A helical minibinder for a serralysin C-terminal domain

How can a small protein grip a surface that mixes exposed hydrocarbon, bare backbone and charges of both signs? That was the problem posed by this site on the Peptidase M10 serralysin C-terminal domain-containing protein of Caulobacter endophyticus. All structures and binding outcomes here were computed, and none was measured.

Target sequence: MNQLIISFEELGVSNESELLDSVALSLPLSVKVPLDPAEDSILAPGGKVSYEQAASPIVVTNNGVEGSQTGLDHVVAFELVGGSGDDVLSGFDRLVGGRGDDLLIAGHFASGGAGDDTLITDNSGARVRLLGDGGDDTFIIRHQVEATGGAGRDVFRFESDGWGMINDLSAGDRIDLTALFAAKVERPWDGYLMAEISGGYTTLWFDPDGGGDAYASLITLKGVFTDLSDYLVL

Starting binder, 78 residues: LKNMKEFLEMVLEGIKDLPEDVKKDIEEFIKDVDDFYENQEKFFDEDVFEILLKFRKRYHKIQEKLLKVVEEKKKKNQ

Structure prediction before any mutation:
Amino acid sequence: MNQLIISFEELGVSNESELLDSVALSLPLSVKVPLDPAEDSILAPGGKVSYEQAASPIVVTNNGVEGSQTGLDHVVAFELVGGSGDDVLSGFDRLVGGRGDDLLIAGHFASGGAGDDTLITDNSGARVRLLGDGGDDTFIIRHQVEATGGAGRDVFRFESDGWGMINDLSAGDRIDLTALFAAKVERPWDGYLMAEISGGYTTLWFDPDGGGDAYASLITLKGVFTDLSDYLVL
Amino acid sequence: LKNMKEFLEMVLEGIKDLPEDVKKDIEEFIKDVDDFYENQEKFFDEDVFEILLKFRKRYHKIQEKLLKVVEEKKKKNQ
């Protein structure tokens, strides 16, 4: 769900002359936000707006993009890039955390960057693509995901309505399914969870009540995994 | 993506006498964005990120044409 909405009515464009000026001033490629606390309006509908110079956190709210070093900005863009602070980003088609331990609430795409990031899916109508990149990242999966953990030890937490694919599950990673069950599930997992290997993929089905009669397809893993005991958290 | 659509909707309504090819490109872009959001199940097996990048490329091409139109209209108003 996109939480930052800036309409052109909110930017005060009300006549042809102002609209012609807005088109002339549009930045189709990239804007680097300077360290200037003055309130700015940045109009780049198909562009990238980057806070890479900011070392303090930036936070996207209903009021705009806020930071102690950059002030409150009203941003129209396709892509928002954080700085080196621990940022909270949402509301853009492409989110890039940058450095720092970031929180990214993604409607379509997010890349955590470096640091230990938290990436949350926020789209009930389309698959969200999440890249952890470097560091030990946490993926909070509601609805449909395609996730790539990247380097580090990553956690893929599936909420009760979450499903999708993990592209690169590797040693040290965890798949957290605790939200799917009413109580802790002890080994053996018979009746709760089953896995099927086909065509170079491993597909997990689970039955939340342990009856073994109502399995739902939950998670597709790229790769062949004959024993998932070191990855699963139930 | 909604921001690109909303901007182009304002352009379509607010700039008079757009060249027909530009107007058509804008109208098709807006329609395809609406279709994307209204019918996401038909894009389920698609690479959604590549779809977004294709929309972005189309927008930039429209923007290049629009900048030329704006320059011509500003010269005529002087």
């Amino acid at each position: 769900m996109n939480q930052l909405i800036i309409s052109f009515e909110e930017l005060g464009v009300s006549n042809e002359s102002e609209l012609l000026d807005s088109v002339a001033l549009s930045l189709p490629l990239s804007v680097k936000v300077p360290l200037d606390p003055a309130e700015d309006s940045i109009l780049a509908p198909g562009g990238k707006v980057s806070y890479e110079q900011a070392a303090s956190p930036i936070v996207v709210t209903n009021n705009g993009v806020e930071g102690s070093q950059t002030g409150l900005d009203h941003v129209v863009a396709f892509e928002l890039v954080g700085g080196s602070g621990d940022d909270v980003l949402s509301g853009f088609d492409r989110l890039v955390g940058g450095r720092g331990d970031d929180l990214l609430i993604a409607g379509h795409f997010a890349s955590g960057g470096a640091g230990d990031d938290t990436l949350i899916t926020d789209n009930s109508g389309a698959r969200v693509r999440l890249l952890g990149d470097g560091g030990d990242d946490t993926f909070i999966i509601r609805h449909q995901v395609e996730a790539t953990g990247g380097a580090g030890r990553d956690v893929f937490r599936f909420e009760s309505d979450g499903w999708g694919m993990i592209n690169d599950l590797s040693a040290g990673d965890r798949i957290d399914l605790t939200a799917l069950f009413a109580a802790k599930v002890e080994r053996p997992w018979d009746g709760y969870l089953m896995a099927e290997i086909s065509g170079g993929y491993t597909t997990l089905w689970f039955d939340p009540d342990g009856g073994g009669d109502a399995y739902a397809s939950l998670i597709t893993l790229k790769g062949v995994f004959t024993d998932l005991s070191d990855y699963l958290v139930l | 993506l909604k921001n690109m659509k909303e901007f182009l909707e304002m352009v379509l309504e607010g700039i008079k006498d757009l060249p027909e090819d530009v107007k058509k490109d804008i109208e098709e872009f807006i329609k395809d964005v609406d279709d994307f959001y209204e019918n996401q199940e038909k894009f389920f097996d698609e690479d959604v990120f590549e779809i977004l990048l294709k929309f972005r490329k189309r927008y930039h091409k429209i923007q290049e044409k629009l900048l030329k139109v704006v320059e011509e209209k500003k010269k005529k108003n002087q």

Each variant introduced edits into the best binder so far, the incumbent, and was compared with it.

We begin with L1W and V48D. The backbone of binder L1 hydrogen-bonded to target D93, while V48 grazed target H108 and R127. This variant was predicted to engage the target far less strongly than the incumbent. No reliable pose emerged, so contacts could not show whether the added bulk or the added charge mattered.

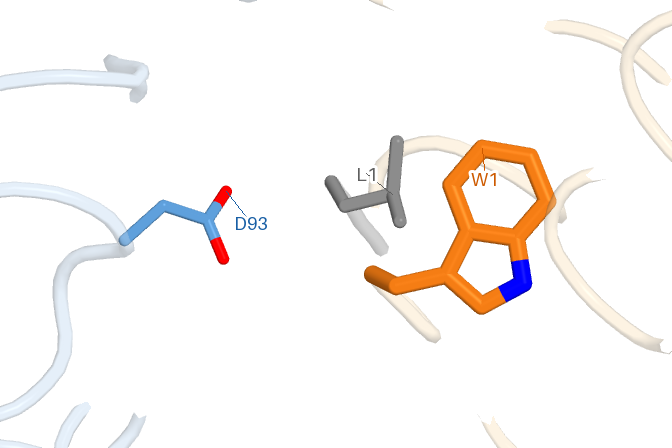
L1W near target D93, with the variant laid onto the earlier pose, the old side chain gray, the new one orange and target residues blue. Throughout, dashed lines are the polar contacts of just the one model drawn; the text follows the consensus of the predictions, so the two can differ.

Next came F44M and F49D. Binder F44 lay against target W163 and hydrogen-bonded through its backbone to R127; F49 rested on target R94 and F109. The expectation was that the pair strengthened binding, and both edits entered the incumbent. M44 kept the backbone bond, while D49 formed a salt bridge with R94 and still touched F109. Pairing an arginine with a carboxylate plausibly helped, although neither edit was tested alone.

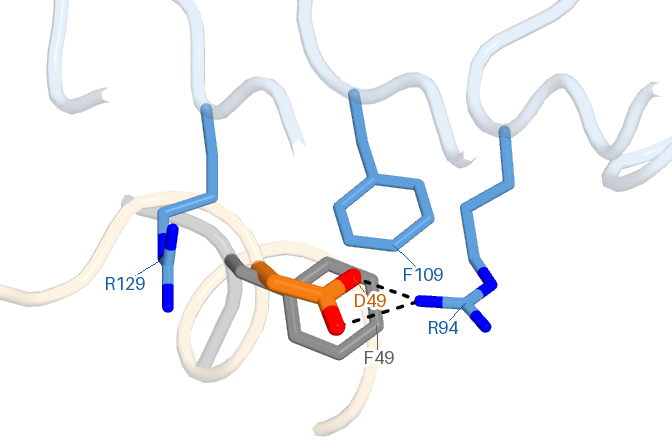
F49D with target R94, F109 and R129.

E6D and M44V altered the binder's glutamate against target F8 and its methionine bonded to target R127. For predicted binding, they were detrimental. D6 lost steady contact, V44 traded the backbone bond for packing on target Q144, and binder Y37 left target H108. Shorter side chains may have fitted these places poorly.

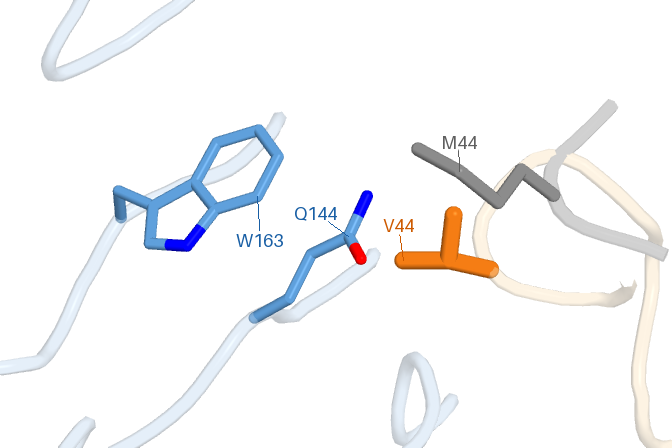
M44V with target Q144 and W163.

In Q40E and K74R, the original glutamine touched target A126 and the lysine formed a salt bridge with target D21. Introduced into the incumbent, they produced no net change in modelled binding and were not retained. E40 lay against target G125 and A126, and R74 kept the bridge, suggesting that either positive side chain served.

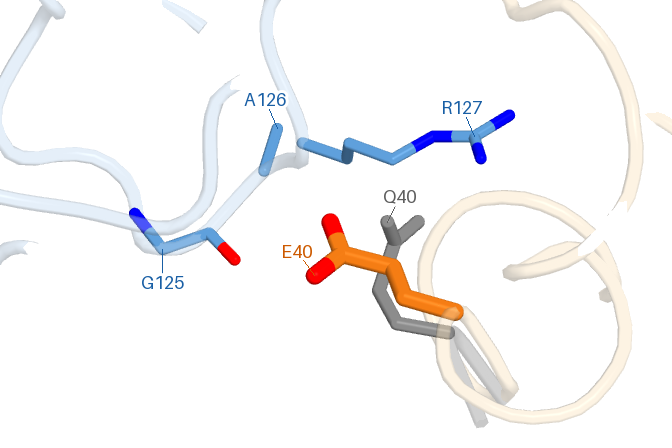
Q40E with target G125, A126 and R127.

F36I and Y59W replaced two binder aromatics, F36 against target H108 and Y59 against target P45 and G46. In this binder, they reduced predicted binding. W59 covered the same residues, but I36 made no lasting contact, and the first helix lost contacts with target F8, P45 and A77. Removing one ring or enlarging the other may have unsettled the fit.

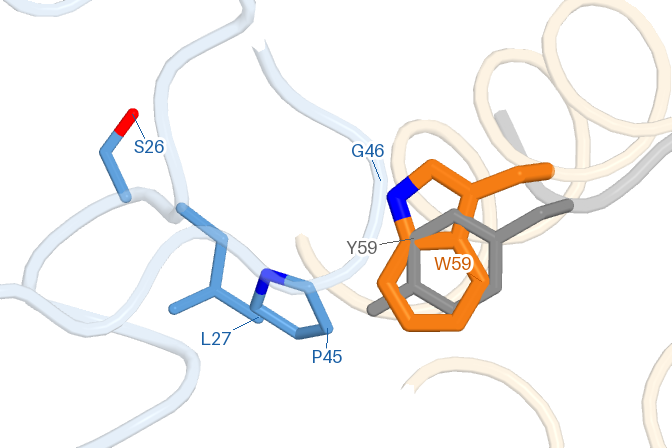
Y59W with target S26, L27, P45 and G46.

Then came M4L and V48T, where the methionine covered target P45, G46 and F78 and the valine leaned on target R129. Computed binding moved neither up nor down, and the incumbent stayed. L4 still touched P45 and F78, while T48 met target H108 and hydrogen-bonded to the backbone of R127. Binder L52 and L53 lost F78, so gains and losses perhaps cancelled.

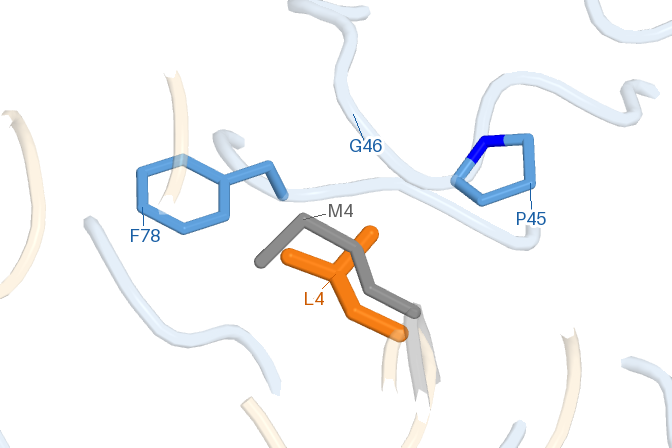
M4L with target P45, G46 and F78.

F7P and I15F changed the binder's phenylalanine nestled among target F8, S22, V23, L43 and P45, and its isoleucine on target L19 and L20. The variant was predicted to engage the target much less strongly. P7 reached only P45, and F15 found no steady partner. Proline was the likelier culprit, since it removed a broad hydrophobic contact and, lacking an amide hydrogen, tends to disrupt helices.

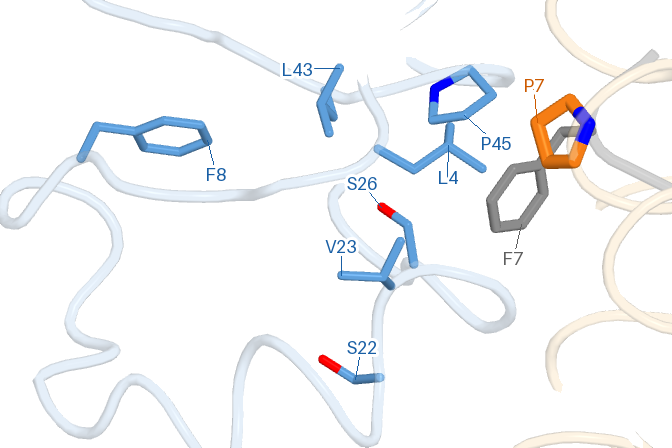
F7P with target L4, F8, S22, V23, S26, L43 and P45.

Another variant combined N3E and I15Y. Binder N3 touched target V76 and hydrogen-bonded to the backbone of A77; I15 sat on target L19 and L20. Binding was expected to remain about unchanged, so neither edit was kept. The pose shifted: E3 bonded to the backbone of target G46 and F78 but approached the like-charged D93, and Y15 retained only L20. New bonds may have offset repulsion, and position 15 apparently could accommodate a ring.

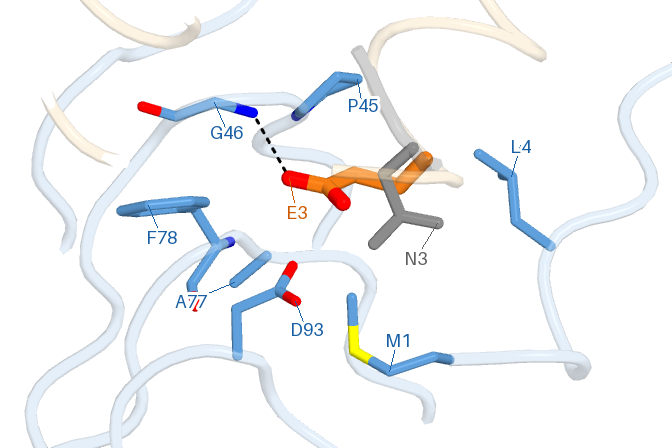
N3E with target M1, L4, P45, G46, A77, F78 and D93.

L1T and R56E concerned the binder's terminal leucine, bonded to target D93, and an arginine that lay on target F78 and hydrogen-bonded to the backbone of L29 and G46. In the prediction, the pair was detrimental. T1 preserved its bond, whereas E56 kept only the F78 packing. A carboxylate cannot donate hydrogen bonds to backbone carbonyls, which may explain the decline.

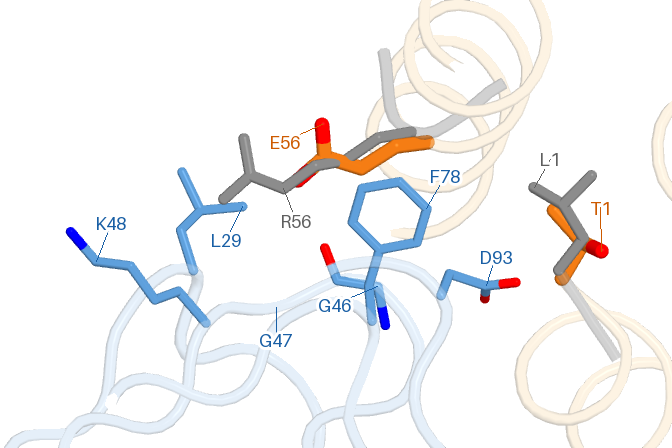
R56E and L1T with target L29, G46, G47, K48, F78 and D93.

D47G and Y59K removed a binder aspartate, paired with target R129 but near the like-charged E146, and the tyrosine over target P45 and G46. Together they produced a large loss in modelled binding. G47 only brushed target R127 and R129, though binder D49 and E50 now bridged to R129. K59 touched P45 and bonded to its backbone. These substitute bonds perhaps could not offset a floppier loop or the missing ring.

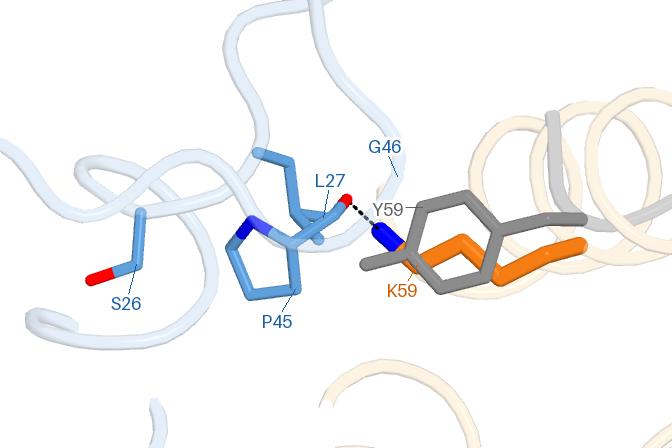
Y59K with target S26, L27, P45 and G46.

With R56W and Q63V, the residues replaced were the arginine bonded to target L29 and G46 and a glutamine skimming target S26 and L27. These edits sharply reduced predicted binding. W56 kept G46 and the packing on target F78 but lost L29, and V63 touched L27. A bulky indole may have crowded the site, or the branched valine may have strained its helix.

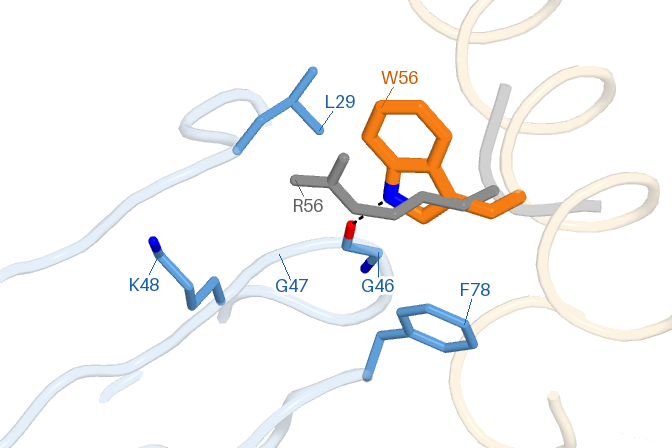
R56W with target L29, G46, G47, K48 and F78.

V11A was paired with F36I. Binder V11 had only slight contact with target L19 and V23, while F36 rested on target H108. Computed binding moved steeply downward. A11 still grazed L19, I36 again lacked a steady partner, and binder Y37 stopped packing on H108. Both edits removed hydrophobic bulk, possibly loosening the binder's own core as well as the interface.

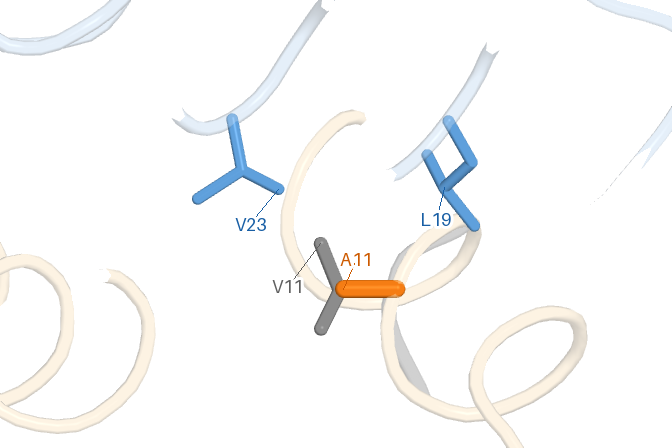
V11A with target L19 and V23.

F36Y and Q63M revisited the binder's ring on target H108 and its glutamine near target S26 and L27. The variant was predicted to engage the target more strongly, and it became the incumbent. Y36 now lay on target A126, joined by binder Y37, and M63 packed against L27. Keeping an aromatic at 36 and offering that leucine a flexible, nonpolar partner both made chemical sense, but their contributions could not be separated.

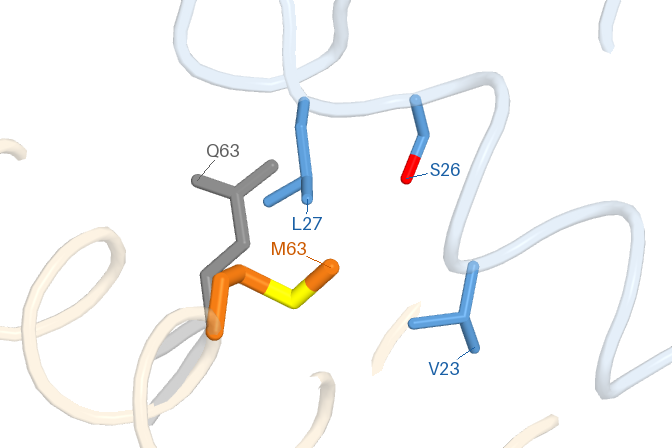
Q63M with target V23, S26 and L27.

E50D and R56N changed a binder glutamate with no steady target contact and the arginine at target L29, G46 and F78. The expectation was essentially unchanged binding, and the incumbent stood. D50 likewise made no contact, and N56 kept F78 without either hydrogen bond. Those bonds therefore seemed dispensable, and the earlier losses more likely reflected charge, bulk or the accompanying edits.

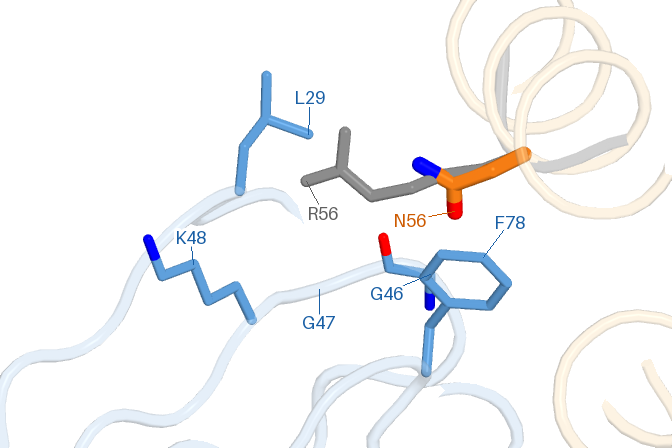
R56N, from the variant with E50D, beside target L29, G46, G47, K48 and F78.

K31E was also combined with R56N. Binder K31 had no lasting target partner, while R56 made its usual contacts. For predicted binding, the pair was neutral and was not adopted. E31 remained out of contact, probably why the charge reversal mattered little, and this time N56 bonded to target G46 while touching F78.

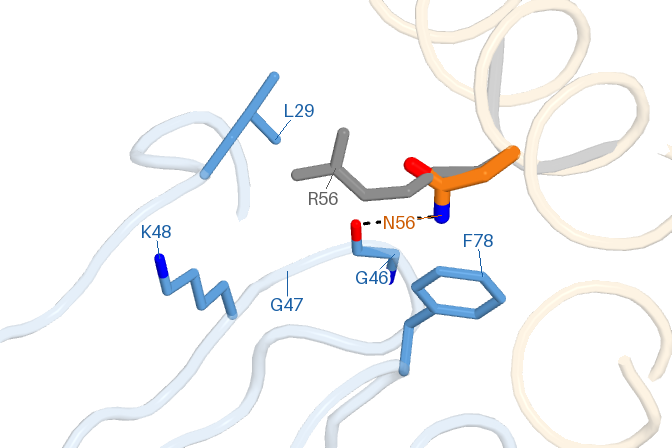
R56N, from the variant with K31E, beside target L29, G46, G47, K48 and F78.

F43Y and R56N joined the same arginine edit to a change at a binder loop residue whose backbone bonded to target R127. They produced no net change in modelled binding, leaving the incumbent in place. Y43 preserved the bond, presumably because it did not involve the side chain, and N56 again met target G46 and F78.

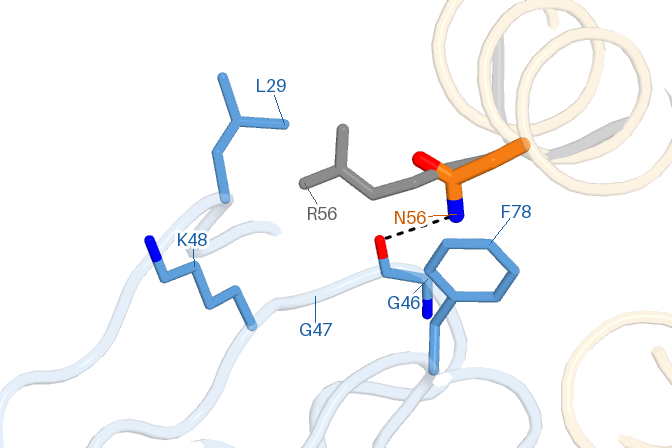
R56N, from the variant with F43Y, beside target L29, G46, G47, K48 and F78.

The best design overall carried F36Y, F44M, F49D and Q63M. It had a confidently modelled interface and was predicted to bind far better than the starting design.

Final sequence: LKNMKEFLEMVLEGIKDLPEDVKKDIEEFIKDVDDYYENQEKFMDEDVDEILLKFRKRYHKIMEKLLKVVEEKKKKNQ

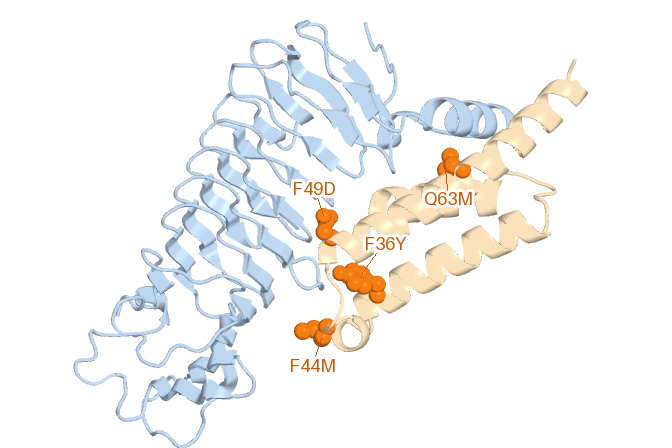
The final complex, with the target pale blue, the binder pale orange and side chains that differ from the start as orange spheres.

So what did this target want? With the caution that edits always came in pairs, the predictions favored nonpolar side chains along its hydrophobic surface: binder F7 at target F8, V23 and P45, M4 and L52 at target F78, and M63, L67 and V70 along target L27, A24, V23 and L20. They favored aromatics at binder 36 and 37, near target A126 and H108, tyrosine at 59 over target G46, and methionine at 44 beside target R127.

Charges were best matched locally, with binder D47 and D49 facing target R129 and R94, and positive side chains at 73 and 74 facing target E16 and D21. At binder 56, a neutral or positive polar hydrogen-bond donor, asparagine or arginine, served over target F78.

The predictions most strongly disfavored the variants with proline at binder 7, glycine at 47 with lysine at 59, tryptophan at 56 with valine at 63, tryptophan at 1 with aspartate at 48, and alanine at 11 with isoleucine at 36. They also argued against shortening 6 and 44 together, and against glutamate at 56.